# Minibinder changes against Pcc1

The target is transcription factor Pcc1 from Galdieria.

Target sequence: MESESSTWPCYEEHWVPFASPDLALVALKSIQADPELRPNQVKRILSVQDNSLHVQLYAKDERALRMALQSLQQMIYVVQTAITWFSTDYWKTAA

Starting minibinder: SSRGRWRVYILVFDPDGDSPREIPAEEYDVTLKSENDGEIRESEATLTLRADGTVTLDGDGIPPDTTLIAAAAISSDGEPIVFVFPPID

Computed backbone of the complex, before any changes:
């Protein structure tokens, strides 16, 4: 029996669109390469669905949830900036 | 306004993708994307990554009041590296 909601009662879900599934996957791999520093306070689940990065955040309290969301938004901004300003030739070897 | 030293985020695109990779604190030849008065500019520069995670840029003709966006290099292993300059913080 899973007890995720009883362990981390705070939850948010986000969908971040990209121009293609390949680019959403670049975002997924880039964010997952930065491991969760506080795994006992936050659980972060990332997946790609169509053109979107699906983000699920579980946290022990609202403060931990808000800080995790802020950190994730910063990482998403970094990836979106890289994708926007450089050609896909930079990313094709990573996929 | 101290020119020449910035905090950056570093993205390394690795096919194995599962772990952060340390980037050597050295010089990189980069393609720099920047904005000046609403104009997007692309230029070449030398980026020096310092051990504390900050960078300096040596690129002739970077105008004053230029907003730095991002810089891209290819590592010696052939992997793409992108240095992202944060927006106003």
């Amino acid at each position: 029996m899973e007890s995720e909601s009883s362990t981390w009662p705070c939850y948010e879900e986000h969908w971040v669109p990209f121009a293609s599934p390949d680019l959403a996957l670049v975002a997924l791999k880039s964010i997952q390469a930065d491991p969760e520093l506080r795994p006992n306070q936050v659980k972060r689940i990332l997946s790609v669905q169509d053109n979107s990065l699906h983000v699920q955040l579980y946290a022990k309290d609202e403060r931990a949830l808000r800080m995790a969301l802020q950190s994730l938004q910063q990482m998403i901004y970094v990836v979106q900036t890289a994708i926007t300003w450089f050609s896909t030739d930079y990313w094709k070897t990573a996929a | 306004s101290s020119r020449g030293r910035w905090r950056v985020y570093i993205l390394v695109f690795d096919p194995d993708g599962d772990s952060p990779r340390e980037i050597p604190a050295e010089e990189y030849d980069v393609t720099l994307k920047s904005e000046n008065d609403g104009e997007i500019r692309e230029s070449e520069a030398t980026l020096t990554l310092r051990a504390d995670g900050t960078v300096t840029l040596d690129g002739d003709g970077i105008p004053p009041d230029t907003t730095l966006i991002a810089a891209a290099a290819i590592s010696s292993d052939g992997e793409p590296i992108v240095f992202v300059f944060p927006p106003i913080d």

All structures and binding effects here are inferred by computation, not observed in experiments.

## 1. Binder positions 13, 15 and 68

Changing phenylalanine 13 to leucine, proline 15 to alanine and leucine 68 to threonine makes for a better predicted binder. The starting design has no dependable binding pose. Now loop residue Leu13 lies against target Asp22 and Trp91, and Thr68, on strand 5, meets target Thr81 and Trp85. Ala15 makes no lasting contact. No single change can take the credit, and all three carry forward as the reference, the best design so far.

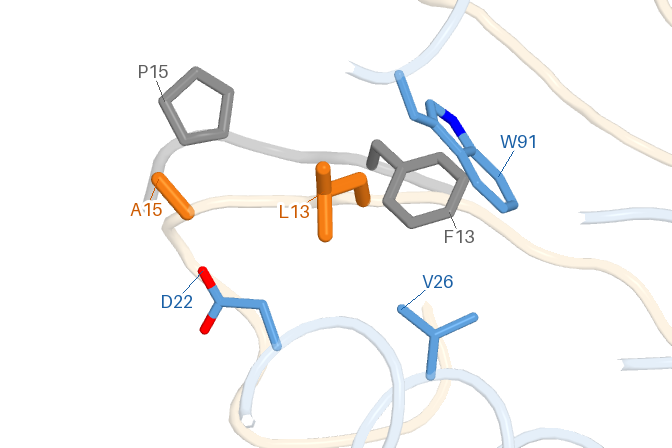
Phenylalanine 13 to leucine and proline 15 to alanine near target Asp22, Val26 and Trp91, with old side chains gray, new ones orange and the target blue. The close-ups each come from a single predicted structure, whose polar contacts are dashed; the discussion ignores those that don't recur across predictions.

## 2. Binder positions 9, 69 and 72

With tyrosine 9 to glutamate, isoleucine 69 to glutamine and alanine 72 to tyrosine, predicted engagement wanes. No reliable pose remains. In the reference, Tyr9 on strand 1 covers target Ser30, Asp34, Met75, Val78 and Val79, a partly greasy, partly acidic patch that probably disfavors glutamate. Tyrosine may also crowd the spot where Ala72 meets target Phe86 and Tyr90.

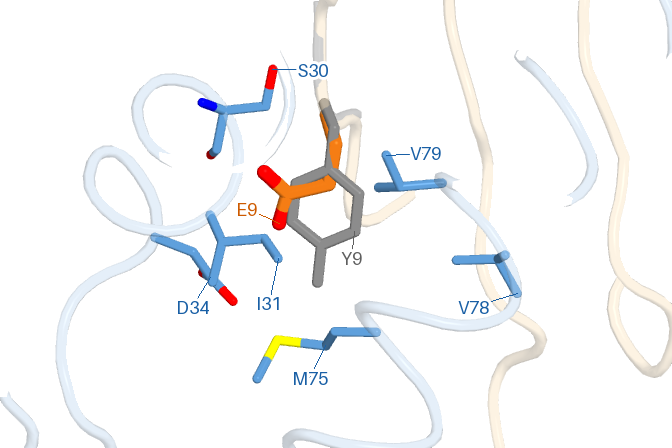
Tyrosine 9 to glutamate, overlaid on the reference pose near target Asp34, Met75, Val78 and Val79.

## 3. Binder positions 9 and 11

The form with tyrosine 9 to phenylalanine and leucine 11 to valine is predicted to grip the target far more tightly. The pose shifts: Phe9 leaves target Ser30 and Asp34 and rests on Gln74, Met75 and Val78. Position 11 keeps target Val79 but trades Val26 and Trp91 for Ala82. Leu13 gains target Ile83, and Ala15 gains target Asp22 and Leu25, though some contacts elsewhere go. Shedding a hydroxyl and some bulk may let strand 1 settle better on the target's helices. This mutant becomes the reference.

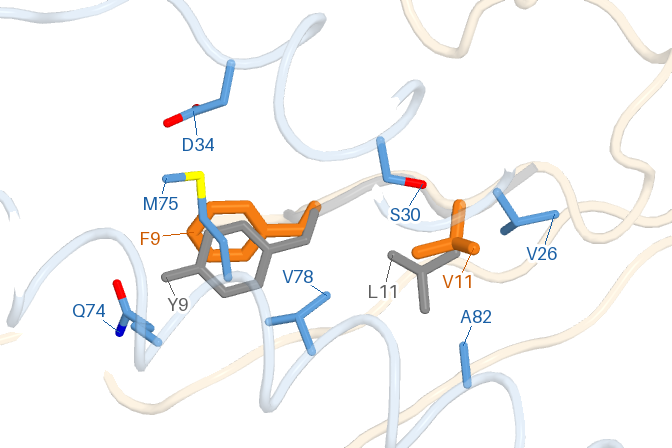
Tyrosine 9 to phenylalanine and leucine 11 to valine near target Gln74, Met75, Val78 and Ala82.

## 4. Binder positions 16, 70 and 71

For aspartate 16 to glutamate, alanine 70 to tyrosine and alanine 71 to arginine, the computed verdict is strongly destabilizing for binding. The mutant finds no convincing pose. Ala70 sits against target Trp85, while Ala71 grazes target Phe86 and Asp16 grazes target Lys29. Large side chains on strand 5 may hold it away from those rings.

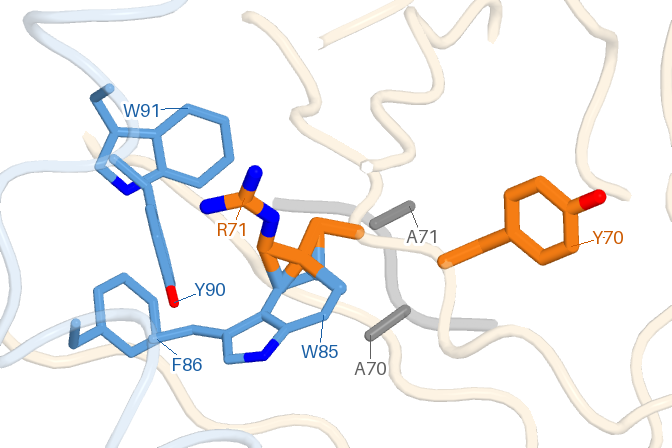
Alanine 70 to tyrosine and alanine 71 to arginine near target Trp85 and Phe86.

## 5. Binder positions 11 and 33

Changing valine 11 to tryptophan and lysine 33 to methionine is predicted to impair binding severely. Trp11 meets target Val26 and Ile83 instead of Val79 and Ala82, and the pose moves, perhaps to make room for the ring. On strand 2, Met33 still lies along target Trp85 and Phe86 but cannot make lysine's hydrogen bond to the Trp85 backbone.

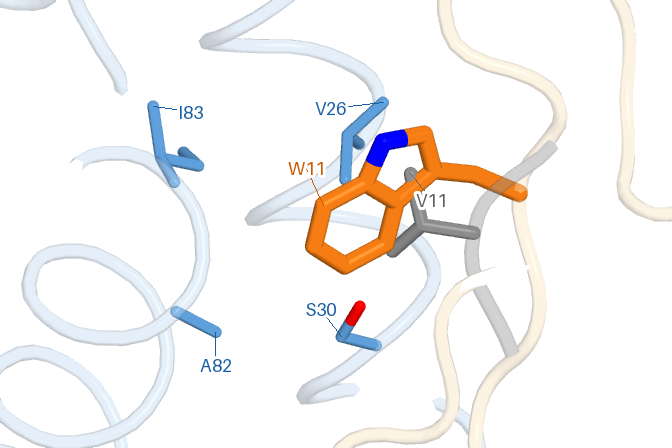
Valine 11 to tryptophan near target Val26, Ala82 and Ile83.

## 6. Binder positions 9 and 15

Phenylalanine 9 to tryptophan with alanine 15 to glycine makes for a far worse binder in the model. Trp9 keeps target Met75 and Val78 but swaps Gln74 for Asp34. Gly15 loses alanine's contacts with target Asp22 and Leu25 and its backbone hydrogen bond to target Lys29. Nearby Pro20 and Arg21 let go of target Ala33, suggesting that glycine loosens the loop.

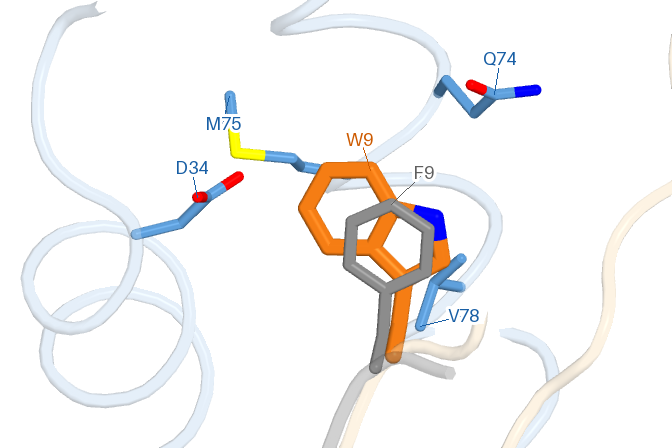
Phenylalanine 9 to tryptophan near target Asp34, Gln74, Met75 and Val78.

## 7. Binder positions 33 and 71

With lysine 33 to isoleucine and alanine 71 to valine, modelled engagement falls sharply. The pose becomes uncertain. Like methionine, isoleucine has no amine to offer the backbone of target Trp85, which may matter, although extra bulk at binder position 71 could also contribute.

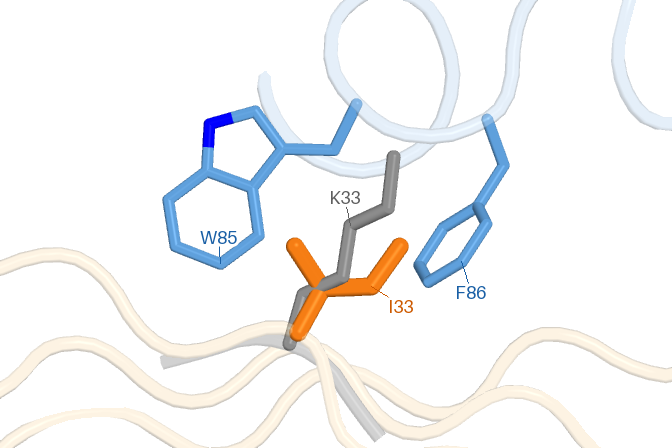
Lysine 33 to isoleucine, overlaid on the reference pose beside target Trp85 and Phe86.

## 8. Binder positions 9 and 14

The form with phenylalanine 9 to leucine and aspartate 14 to glutamate is expected to grip far less tightly. Leu9 abandons target Gln74, Met75 and Val78 for Ser30, Ile31 and Asp34, and Val11 loses target Val79. Loop position 14 makes only glancing contact either way. Hydrophobicity alone seems insufficient at position 9, where ring shape may count.

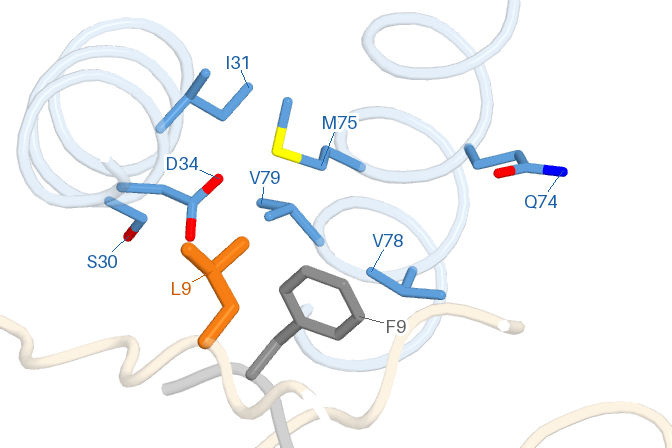
Phenylalanine 9 to leucine near target Ser30, Ile31, Asp34, Met75 and Val78.

## 9. Binder positions 15 and 82

Alanine 15 to asparagine with valine 82 to methionine is computed to be strongly destabilizing for binding. No trustworthy pose emerges. Val82, on strand 6, nestles against target Ala82, Phe86 and Trp91, where methionine may be too long. Asparagine may likewise fit poorly where Ala15 touches target Leu25.

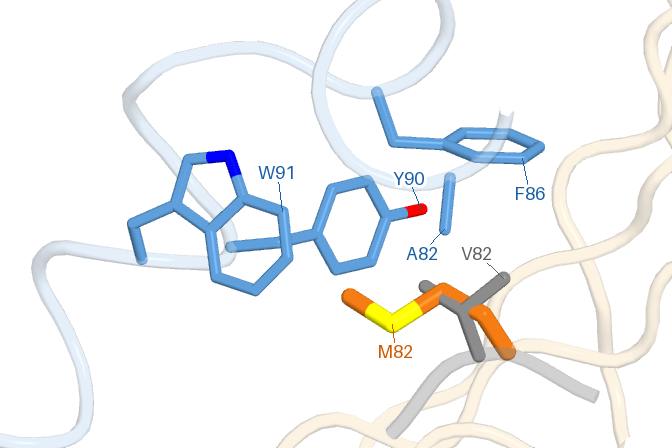
Valine 82 to methionine near target Ala82, Phe86, Tyr90 and Trp91.

## 10. Binder positions 12 and 15

Changing valine 12 to isoleucine and alanine 15 to asparagine probably impairs binding greatly. Position 12 stays at the fringe of the interface. Asn15 only brushes target Leu25, Val26 and Lys29, without alanine's backbone hydrogen bond, and Pro20 and Arg21 again release target Ala33. The larger, polar side chain seems to unseat the loop.

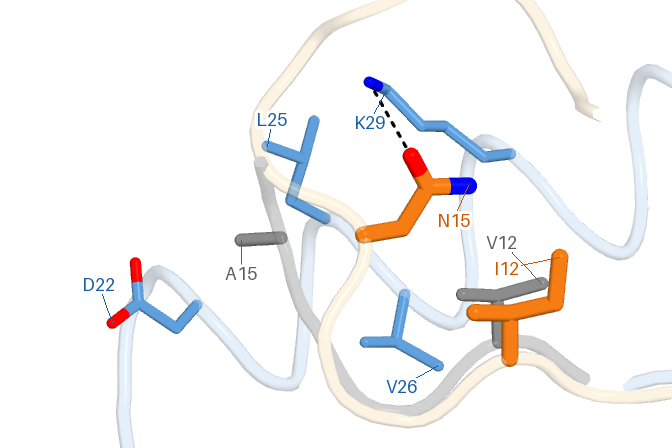
Alanine 15 to asparagine and valine 12 to isoleucine near target Asp22, Leu25, Val26 and Lys29.

## 11. Binder positions 73 and 82

Alanine 73 to leucine with valine 82 to leucine makes for a much worse predicted binder. Position 73 hardly reaches the target before or after. Leu82 keeps target Ala82 and Phe86 but not Trp91. Val11 loses target Val79 and Ala82, and Thr68 loses its hydrogen bond to target Tyr77, so the added bulk may lift neighboring strands.

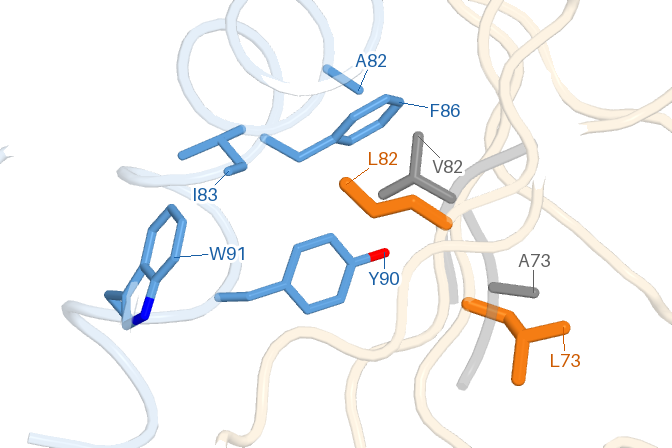
Valine 82 to leucine and alanine 73 to leucine near target Ala82, Phe86, Tyr90 and Trp91.

## 12. Binder positions 13, 15 and 72

With leucine 13 to valine, alanine 15 to aspartate and alanine 72 to valine, predicted engagement drops steeply. The model settles on no clear pose. Valine may fall short of Leu13's partners, target Ile83 and Trp91. Asp15 could be repelled by target Asp22, and Val72 could crowd target Phe86 and Tyr90.

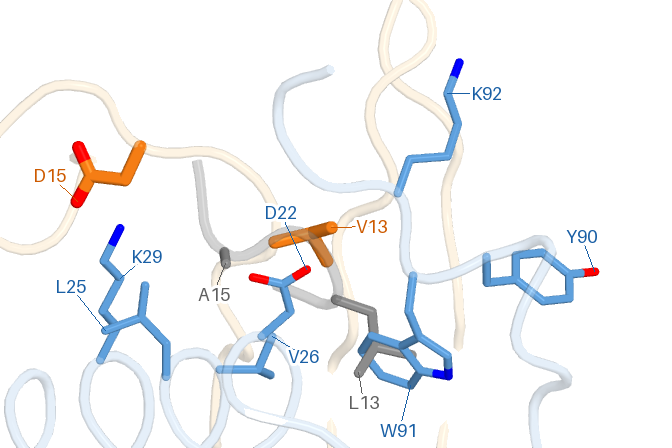
Leucine 13 to valine and alanine 15 to aspartate near target Asp22, Leu25, Lys29 and Trp91.

## 13. Binder positions 72 and 82

The form with alanine 72 to asparagine and valine 82 to leucine has a far weaker modelled grip. Asn72 keeps target Phe86 and Tyr90 and adds a hydrogen bond to Tyr90, while Leu82 again misses target Trp91. Val11, Leu13 and Ala15 lose target Ala82, Ile83 and Asp22, respectively. The new bond apparently cannot offset the disturbed packing.

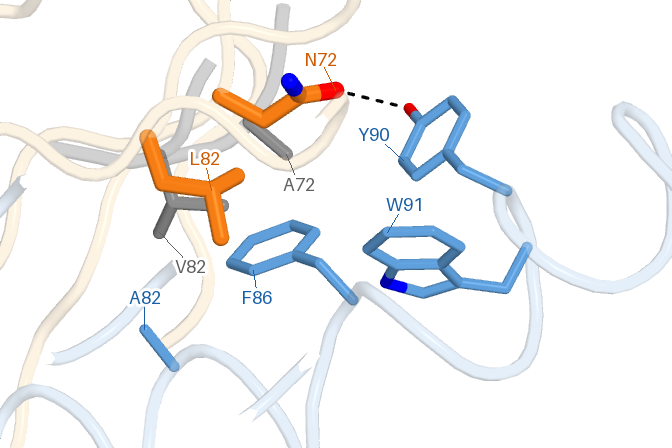
Valine 82 to leucine and alanine 72 to asparagine near target Ala82, Phe86, Tyr90 and Trp91.

## 14. Binder positions 14 and 20

For aspartate 14 to leucine and proline 20 to glutamine, the predicted verdict is heavily destabilizing for binding. Pro20 rests on target Lys29 and Ala33, whereas neither new residue holds a contact. Ala15 also slips off target Asp22 and Leu25. Proline's rigid ring may help keep this loop in shape.

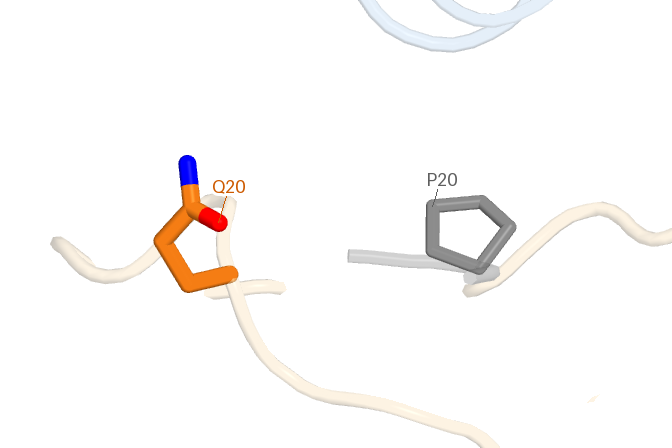
Proline 20 to glutamine, with no target residue close enough to be drawn.

## 15. Binder positions 69 and 74

Changing isoleucine 69 to valine and isoleucine 74 to arginine is predicted to improve binding. Position 69 only skims target Trp85 in both forms. Arg74, on strand 5, gives up target Ala94 but stays against Trp91 and adds a hydrogen bond to its backbone. Pairing a long aliphatic stem with a polar tip plausibly helps, even though Thr31 loses packing against target Phe86 and Tyr90, and Val82 loses target Trp91. Both changes enter the reference.

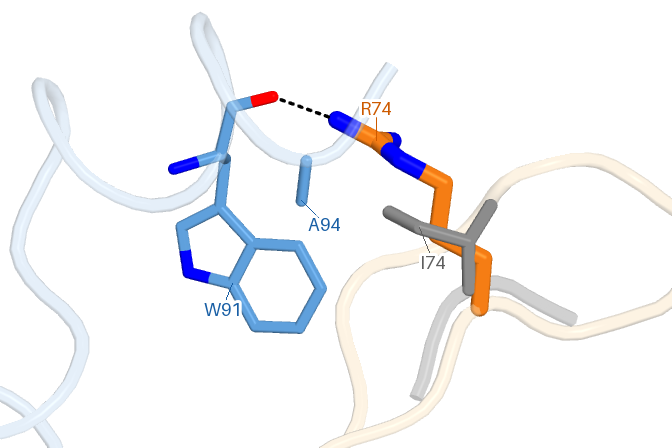
Isoleucine 74 to arginine beside target Trp91 and Ala94.

## 16. Binder positions 12 and 72

Valine 12 to leucine with alanine 72 to tyrosine makes for a worse computed binder. Position 12 remains peripheral. Ala72 touches target Phe86, Tyr90 and Trp91, but Tyr72 keeps only Phe86, suggesting that this aromatic cluster has little room for another ring.

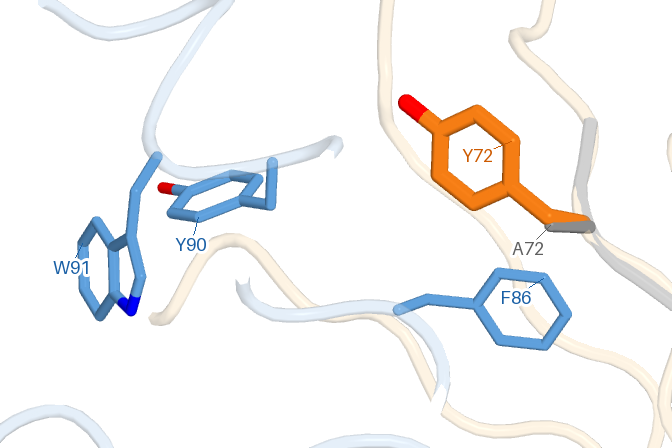
Alanine 72 to tyrosine near target Phe86, Tyr90 and Trp91.

## 17. Binder positions 10, 20 and 40

With isoleucine 10 to histidine, proline 20 to glutamate and isoleucine 40 to tyrosine, predicted engagement weakens greatly. His10 loses a faint contact with target Ser30, and Glu20 loses proline's hold on target Lys29 and Ala33. Tyr40, on strand 3, still meets target Trp85. The pose shifts, pulling Phe9 off target Val78 and Val11 off target Val79 and Ala82. The contacts do not show which change drives this.

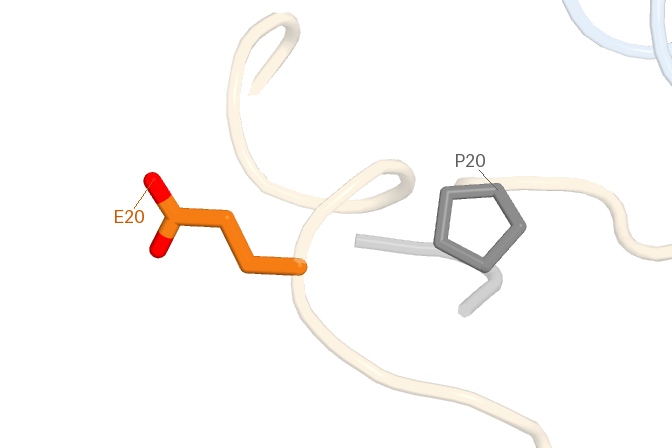
Proline 20 to glutamate, with no target residue near enough to appear.

## What the predictions favor

The best design is mutant 15, which also carries the changes from mutants 1 and 3. It has a confidently modelled interface and is predicted to bind far better than the start.

Final sequence: SSRGRWRVFIVVLDADGDSPREIPAEEYDVTLKSENDGEIRESEATLTLRADGTVTLDGDGIPPDTTTVAAAARSSDGEPIVFVFPPID

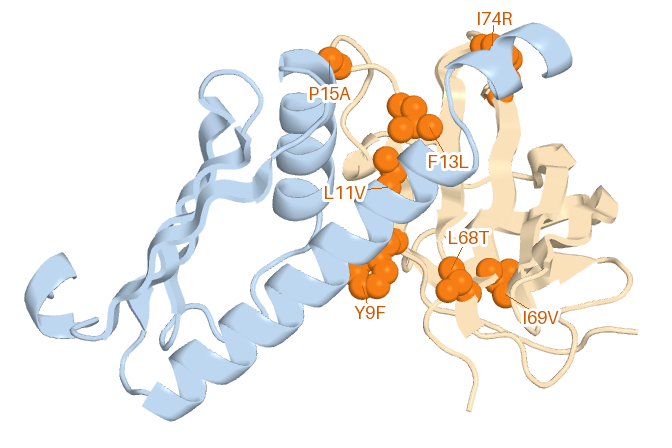
The final complex, with the target pale blue, the binder pale orange and side chains that differ from the start as orange spheres.

Every mutant combines changes, so preferences at single positions are inferences. The predictions favor closely fitted nonpolar side chains against the target's helical Met75, Val78, Val79, Ala82 and Ile83: binder Phe9, Val11, Leu13, Val82 and Val84. The binder's loop appears to need small Ala15 against target Asp22 and Leu25, and rigid Pro20 against target Lys29 and Ala33, supported by hydrogen bonds from binder Ala15, Gly17 and Arg21.

Target Trp85, Phe86, Tyr90 and Trp91 seem best met by alanines at binder positions 70 and 72, flanked by Lys33 and Arg74, which both pack against rings and hydrogen-bond to the target's backbone. Binder Thr31 and Thr68 add hydrogen bonds to target Tyr90 and Tyr77, respectively.

The predictions disfavor extra bulk at binder positions 11, 70, 71, 72 and 82, glutamate, leucine or tryptophan at 9, glycine or polar side chains at 15, and giving up Pro20 or the amine of Lys33.